The starting design is a 74-residue minibinder directed against a DUF1934 domain-containing protein from Bacillota.

Target: MQQQVMISIRGEQEYEGTEKDVTEFVTEGTLTSTDYGYALEYDESALTGMEGTHTAFEIHPNSVSLVRTGRFHSQMIFERDKKHCSLYETPYGTMTLDIVTRTLRADLDETGGELEIRYAIEIEHQITGTSRFFIQVRQNTAAEAEKQNVKNGKGW

Starting design: MSDDRLDLLVLLIGGLVLVVVAVRRRDEEPSDEEIEEEAERFARARGYRLVSSYVVESPDFLILIIRLVPEREQ

The predicted pose of the binder on its target:
């Protein structure tokens, strides 16, 4: 079952001793109930620098898959209590990229909820910084969607 | 992108971007200034502003880790 939703996203990133970078935005998207969890999807905009990219989260109790297609292609896999290890082959050898998930909290139902992930990325076994994203999902109504489209999209 | 590079784009939510560039090690290694200039060209060509860059050395690679944000007018 697919629902039209308003999605509020806060992204945070910091690297040792540097200032924390924070970005927040609100967008429209879809929330789909599946047999094993939820799919949350939206189109990226110029605000994120990824215009022309479609972003899809596949959300399961202990893991989240983040896939981007279109202008940018990528996949990130976050696994509760595990390090997700990936290998990238190059003409010169194999490079490792690992995602260390520190917090994964998915409190979602058919009408929306919250998703929070705190993680670090290791490249060749060196931590490159820490990141957090926090997502709030609220169901749209036809009347509120029309009002939001005229002014500044917000959920009910 | 040159034959000696592997671009690995790791995208963060909210417009914060981490990019990994692997470069084959060579007899003559670039200076820190040359590396920063390359990172800035990389960012500018894609509509981003460079926040920081960081080098990780491995036996087969010189790995440049680039932190970007969308470009903004001042």
């Amino acid at each position: 079952m697919q629902q039209q939703v308003m999605i509020s996203i806060r992204g945070e990133q910091e690297y040792e001793g540097t200032e924390k970078d924070v970005t927040e935005f609100v967008t429209e998207g879809t929330l789909t109930s599946t047999d094993y969890g939820y799919a949350l999807e939206y189109d990226e905009s110029a605000l994120t620098g990824m215009e022309g990219t479609h972003t899809a989260f596949e959300i399961h109790p202990n893991s989240v898959s983040l896939v981007r297609t279109g202008r940018f292609h990528s996949q990130m896999i976050f696994e509760r209590d595990k390090k997700h290890c990936s290998l990238y082959e190059t003409p010169y050898g194999t490079m490792t990229l690992d995602i260390v998930t520190r917090t994964l909290r998915a409190d979602l139902d058919e009408t929306g909820g919250e998703l929070e992930i705190r993680y670090a990325i290791e490249i060749e076994h060196q931590i490159t910084g820490t990141s957090r994203f926090f997502i709030q999902v609220r169901q749209n109504t036809a009347a509120e969607a029309e009002k939001q489209n005229v002014k500044n999209g917000k959920g009910w | 992108m040159s034959d000696d590079r592997l671009d690995l784009l790791v995208l963060l939510i909210g417009g914060l971007v981490l990019v990994v560039v692997a470069v084959r090690r060579r007899d003559e290694e670039p200076s820190d200034e040359e590396i920063e200039e390359e990172a800035e060209r990389f960012a500018r060509a894609r509509g981003y502003r460079l926040v920081s860059s960081y080098v990780v050395e491995s036996p087969d690679f010189l790995i440049l880790i680039i932190r970007l944000v969308p470009e903004r007018e001042q």

All structures and outcomes here are computed, so every statement about binding is a prediction drawn from a modelled interface.

The binder meets the target mainly through four strands. Leu8, Val10 and Leu11 of the first strand rest on target Tyr88, Met76 and Phe72, respectively. Ile13 reaches target Phe133 from the following loop, and Leu16 of the second strand lies along target Gly11 to Gln13. The remaining strands contact target Tyr15, Asp21 and Glu124, among others. Each variant is compared with its parent, the best design so far. Residues belong to the binder unless assigned to the target.

I65V, in the fourth strand, is predicted to stabilize the complex. Isoleucine packs against target Thr128, whereas the smaller valine only grazes target Ile123 and Thr128. The local contacts do not explain the gain, although Leu6 now reaches target Tyr88 and Ser58 hydrogen-bonds to target Glu124. Val65 is carried forward.

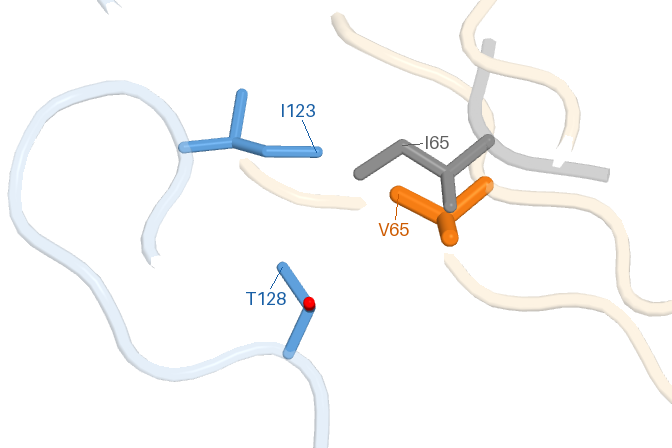
I65V beside target Ile123 and Thr128, with the old side chain in gray, the new one in orange and target residues in blue. The close-ups each come from a single predicted structure, whose polar contacts are dashed; only those that persist from model to model count as bonds in the text.

With V10I and F61W, the modelled interaction gets weaker. Ile10 improves on valine's marginal contact with target Ile121. In the fourth strand, however, Phe61 lies along target Tyr92 to Met95 and Glu124, and tryptophan keeps only the last two of these. The parent is retained.

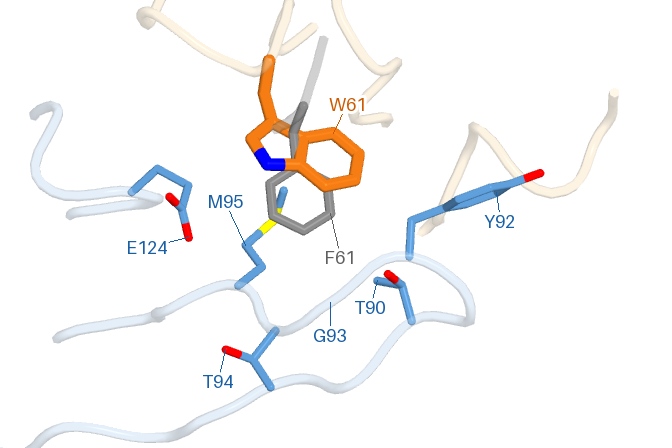
F61W near target Tyr92, Met95 and Glu124.

Combining L16Y with V51L is predicted to destabilize the complex. Tyr16 leaves leucine's site beside target Gly11 and Glu12, packing on target Phe25, Thr48 and Met50 and hydrogen-bonding to target Tyr42. Leu51, in the third strand, has less contact with target Asp21 than valine had. The binder shifts as a whole, making either change hard to judge separately, and neither is kept.

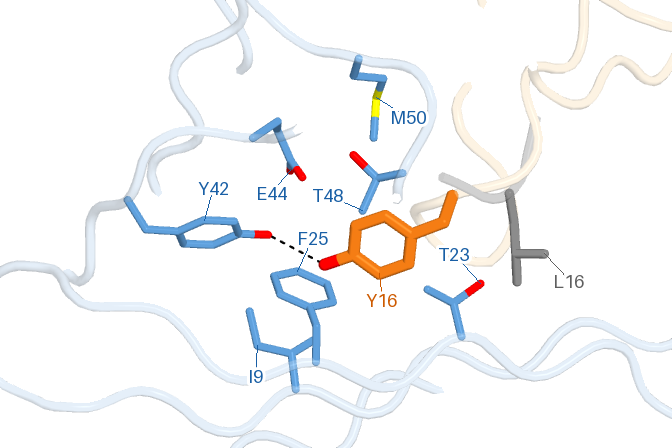
L16Y with target Thr23, Phe25, Tyr42, Thr48 and Met50.

F61W alone weakens the modelled interaction. Phenylalanine's broad packing gives way to glancing contacts with target Thr90, Met95 and Glu124, and the Ser58 hydrogen bond disappears. In this parent, the larger ring seems to sit poorly against the target loop, so Phe61 stays.

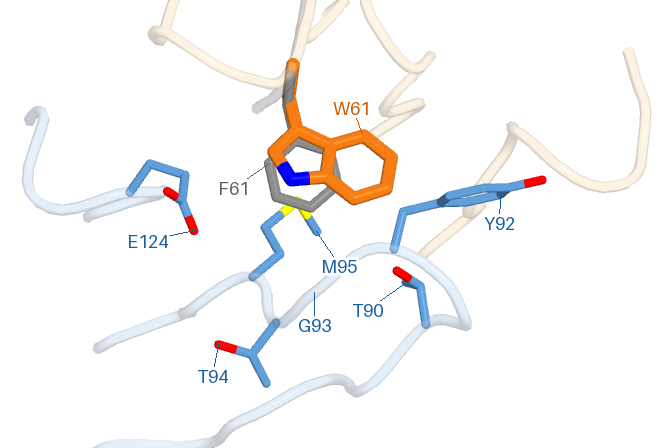
F61W beside target Thr90, Tyr92, Met95 and Glu124.

The set L6N, D60F, F61I and R67Y is predicted to destabilize the complex greatly. No reliable binding arrangement emerges, so the new contacts cannot be described. The changes remove Leu6 and Phe61, which both pack on target Met95, and Arg67, which forms a salt bridge with target Asp21. Any of them could contribute, and the set is dropped.

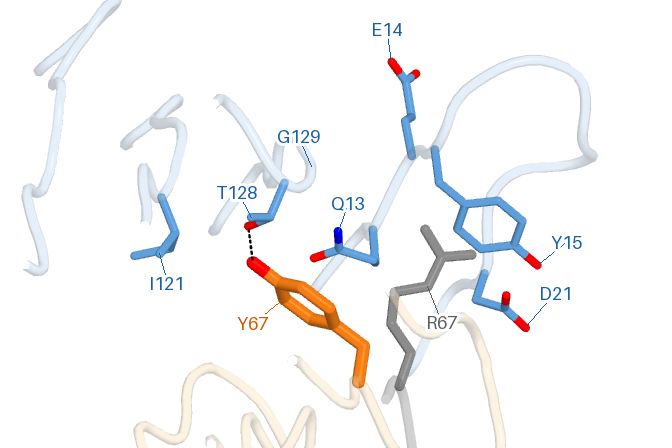
R67Y near target Gln13, Tyr15 and Asp21.

When I13P accompanies L16Y, the modelled interaction gets stronger. Pro13 keeps isoleucine's contacts with target Leu66 and Phe133, and its rigid ring may help shape the loop between the first two strands. This time Tyr16 stays beside target Gly11 and Glu12. It also hydrogen-bonds to the target backbone from Asp21 to Thr23 and to the Asp21 side chain, which leucine's hydrocarbon side chain cannot do. Both changes enter the parent and share the credit.

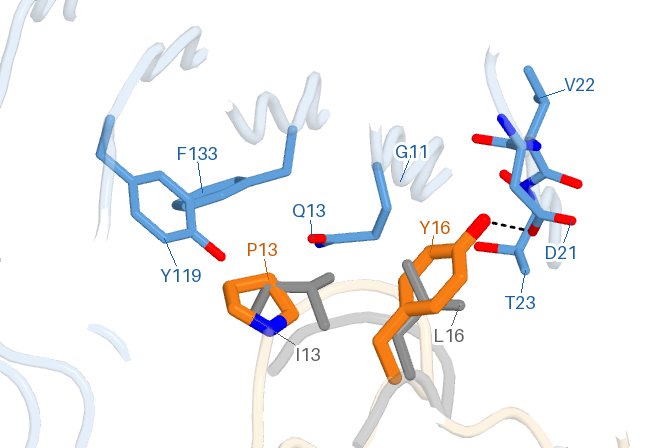
L16Y and I13P among target Gly11, Gln13, Asp21, Thr23 and Phe133.

Y16H is predicted to cause a large loss of stability. Histidine retains only the packing on target Thr23 and makes none of tyrosine's hydrogen bonds. A polar aromatic ring is evidently not enough, and the site probably depends on tyrosine's longer reach. Tyr16 remains.

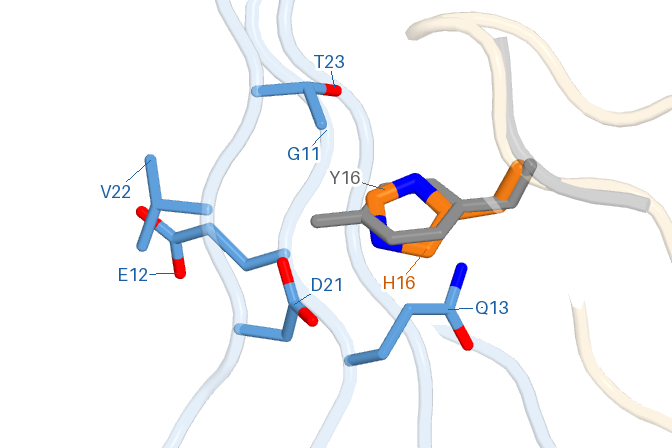
Y16H beside target Gly11, Gln13, Asp21 and Thr23.

After L11V, R24V, S58Y and P70R, the modelled interaction gets much weaker. In the parent, Leu11 packs on target Met50, Arg68 and Phe72, while Arg24, Ser58 and Pro70 touch target Tyr92, Glu124 and Thr48, respectively. The variant has no dependable placement on the target, leaving the cause unresolved, and it is discarded.

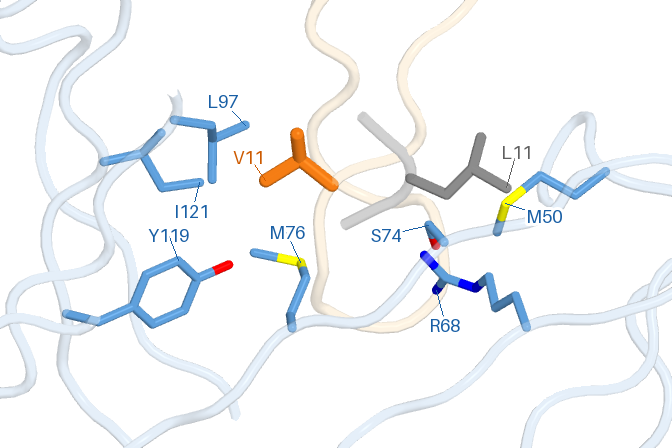
L11V near target Met50, Arg68 and Ser74.

L6F with P70S leaves predicted stability about the same. Phe6 gives up leucine's packing on target Thr90 and Met95. Ser70, in the fourth strand, keeps proline's contact with target Thr48 and adds a hydrogen bond to the backbone of target Leu47. The effects may cancel, or both may be small. The parent stands.

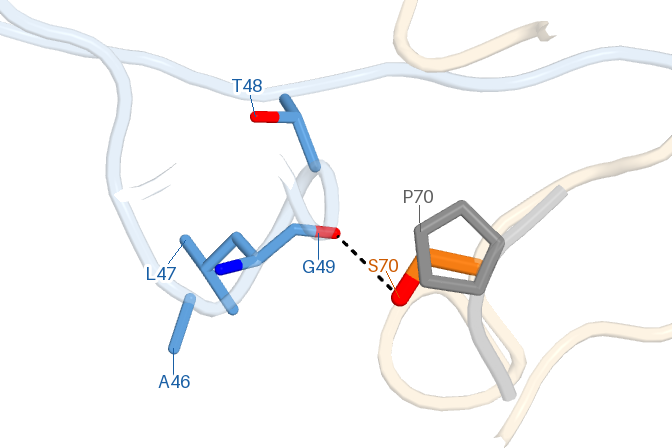
P70S beside target Leu47 and Thr48.

R67N makes little difference to the modelled interaction. Arginine hydrogen-bonds to target Gln13 and Thr128, while the shorter asparagine bonds to target Gln13 and Tyr15 and packs on that tyrosine. One set of polar contacts apparently replaces another, with no need for a positive charge. The change is not adopted here.

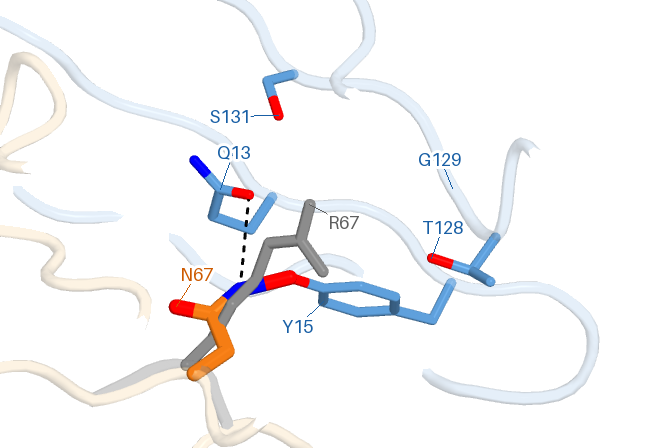
R67N among target Gln13, Tyr15 and Thr128.

Together, L11M, L12Y, V51F and V69R are predicted to destabilize the complex severely. Met11 abandons leucine's site for target Met76, Leu97 and Ile121, and Tyr12 loses leucine's packing on target Met76. Phe51 adds contact with target Tyr15, and Arg69 forms a salt bridge with target Asp21. Disruption of the first strand plausibly outweighs these additions, especially as Gly14 and Tyr16 also lose hydrogen bonds. The variant is set aside.

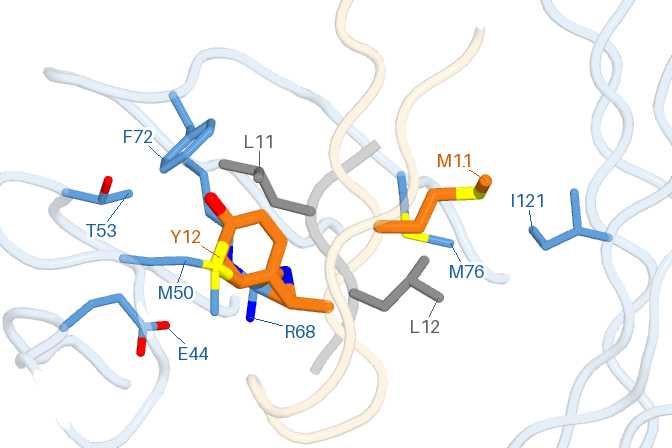
L12Y and L11M with target Met50, Arg68, Phe72, Met76 and Ile121.

With V51L, V56I, S58R and V69R, the modelled interaction gets stronger. In the third strand, Leu51 maintains contact with target Asp21, and Ile56 extends valine's packing from target Gln126 to Ile123. Arg58 adds a salt bridge with target Glu124. Arg69 replaces a valine that scarcely reached the target, pairing with target Asp21 and hydrogen-bonding to the backbone of target Val22. Charge complementarity is a likely contributor, though no change is isolated. All four pass into the parent.

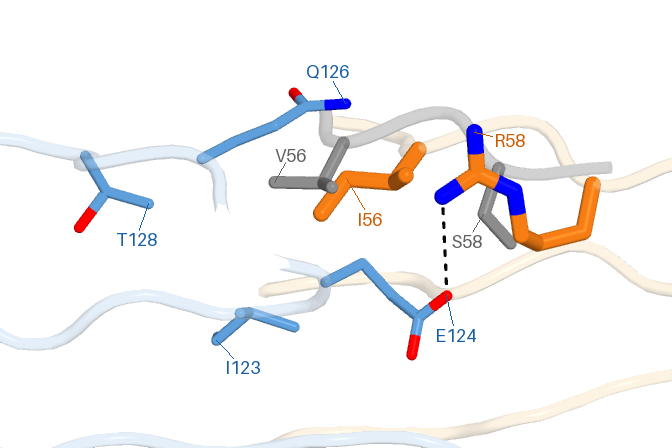
V56I and S58R beside target Ile123, Glu124 and Gln126.

Introducing Y16W, A22L, L51Q and R72F is predicted to destabilize the complex. Leu22 extends alanine's packing to target Tyr92 and Met95, Gln51 trades packing on target Asp21 for a hydrogen bond, and Phe72 finds target Thr23 and Leu47 where arginine had no lasting contact. Trp16 covers tyrosine's site and still bonds to the target Asp21 side chain, but loses the hydrogen bonds to the target backbone. That loss may outweigh the added packing. None is retained.

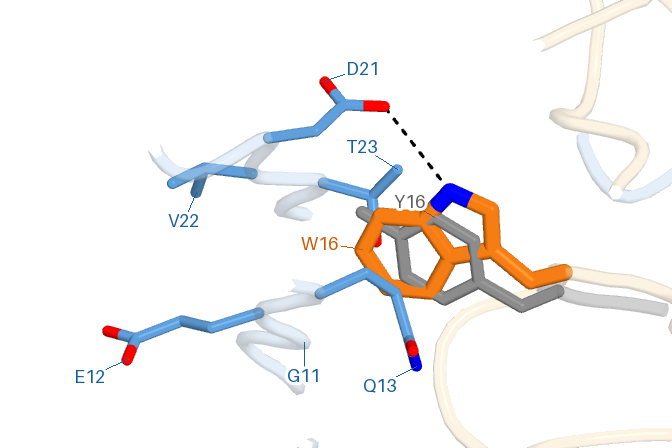
Y16W against target Gly11, Gln13, Asp21, Val22 and Thr23.

The modelled interaction gets far weaker with D4S, L12I, I56S and Q74A. Positions 4 and 74 make no persistent target contact before or after. Ile12 only brushes target Met76 and Ile121, on which leucine packed, and Ser56 loses isoleucine's packing on target Ile123 and Gln126. These two changes are the likelier causes, one moving a side-chain branch next to the backbone and the other removing hydrophobic bulk. The parent is kept.

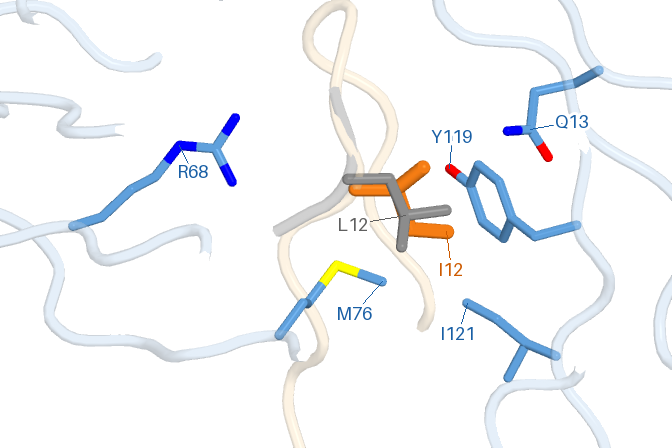
L12I near target Arg68, Met76 and Ile121.

R67N, made in the current parent, again leaves predicted stability essentially unchanged. Asparagine preserves the packing on target Tyr15 and hydrogen-bonds to it, replacing arginine's bond to the backbone of target Thr128. The exchange appears even, and Arg67 stays for now.

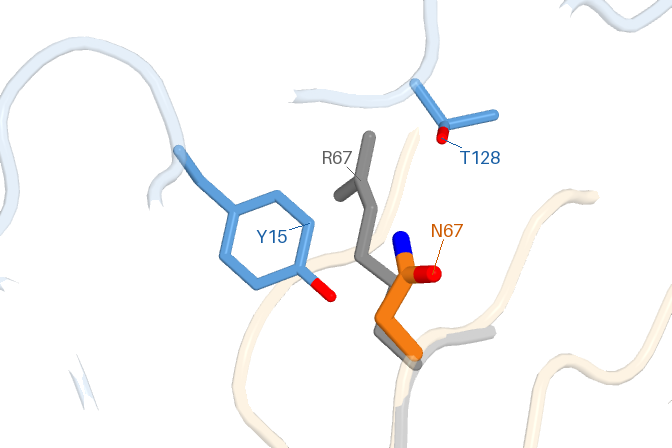
R67N beside target Tyr15 and Thr128.

L18I, in the second strand, has no appreciable effect on the modelled interaction. Both isomers pack on target Ile121, suggesting that this hydrophobic contact tolerates either branching pattern. Leu18 is retained.

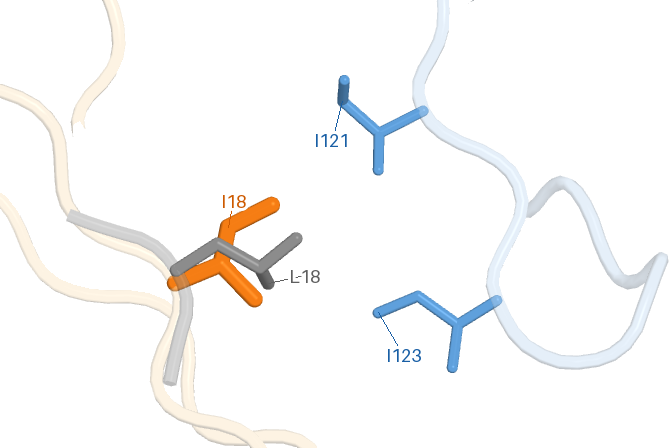
L18I beside target Ile121 and Ile123.

Pairing L8I with F61W is predicted to leave the complex about as stable as before. Ile8 keeps leucine's contact with target Tyr88 but loses target Met95. Phe61 packs only on target Tyr92 in this parent, and tryptophan adds target Thr90 and Met95. The cost of the larger ring thus seems to depend on its surroundings. Neither change is carried forward.

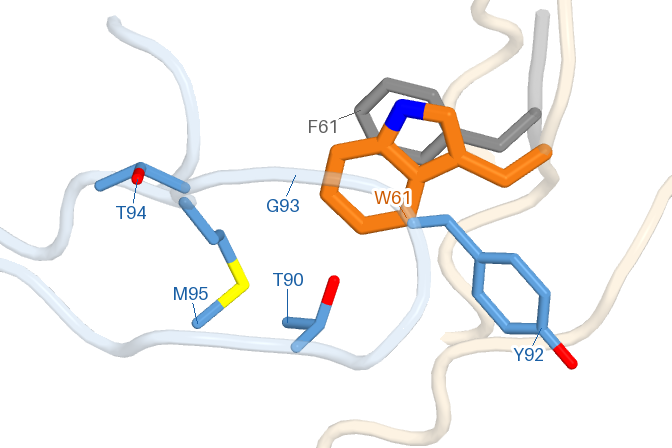
F61W with target Thr90, Tyr92 and Met95.

L12Y with R58N makes the modelled interaction much weaker. Tyr12 leaves leucine's hydrophobic partners, target Met76 and Ile121, for target Gln13, and the uncharged Asn58 loses the salt bridge with target Glu124. The binder shifts, and Tyr16 loses contacts too. Poor accommodation of a bulky, polar residue at position 12 is a plausible cause, but the lost charge may also matter. Both changes are dropped.

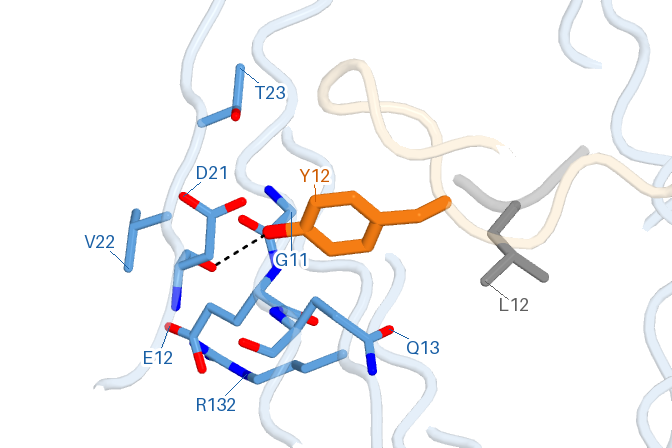
L12Y near target Gly11, Glu12 and Gln13.

The combination L11P, A45E, Y54Q and R67N is predicted to stabilize the complex. Pro11 preserves leucine's packing on target Met50, Phe72 and Ser74 and the backbone hydrogen bond to target Arg68, perhaps while stiffening the chain. Gln54, in the third strand, packs on target Thr128 as tyrosine did and adds a hydrogen bond to its backbone. Asn67 again bonds to target Tyr15, while helical position 45 has no steady target contact as either residue. Since R67N alone was neutral, the gain probably involves the other changes. All four are kept.

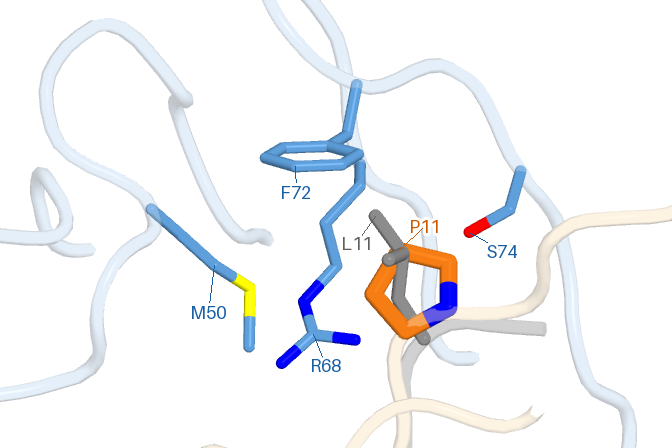
L11P among target Met50, Arg68, Phe72 and Ser74.

This variant is the best design overall. It carries L11P, I13P, L16Y, A45E, V51L, Y54Q, V56I, S58R, I65V, R67N and V69R, and its confidently modelled complex is predicted to be far more stable than the starting one.

Final design: MSDDRLDLLVPLPGGYVLVVVAVRRRDEEPSDEEIEEEAERFARERGYRLLSSQVIERPDFLILVINLRPEREQ

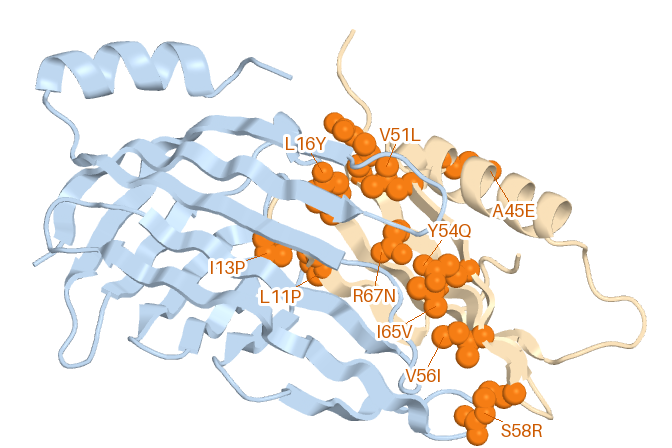
The final complex, with the target in pale blue, the binder in pale orange and side chains that differ from the start as orange spheres.

For this target, the predictions favor compact hydrophobic side chains from binder positions 10 to 13. Val10 and Leu12 cover target Met76, with Leu12 also reaching target Ile121, while prolines at 11 and 13 fit against target Phe72 and Phe133. Leucine or isoleucine at 18, together with Ile56 and Val65, continues the packing over target Ile121 and Ile123. With Pro13 in place, the clearest preference is for tyrosine at 16, which combines packing with hydrogen bonds to the target backbone.

Around this core, the favored designs place arginines at 58 and 69 opposite target Glu124 and Asp21, and glutamine at 54 beside target Thr128, although these arrived in groups and their separate contributions are uncertain. Position 67 accepts arginine or asparagine. The predictions argue against histidine at 16 and show no advantage for tryptophan at 61. Variants carrying tryptophan at 16, tyrosine or isoleucine at 12, valine or methionine at 11, or serine at 56 are also disfavored, though always in company with other changes.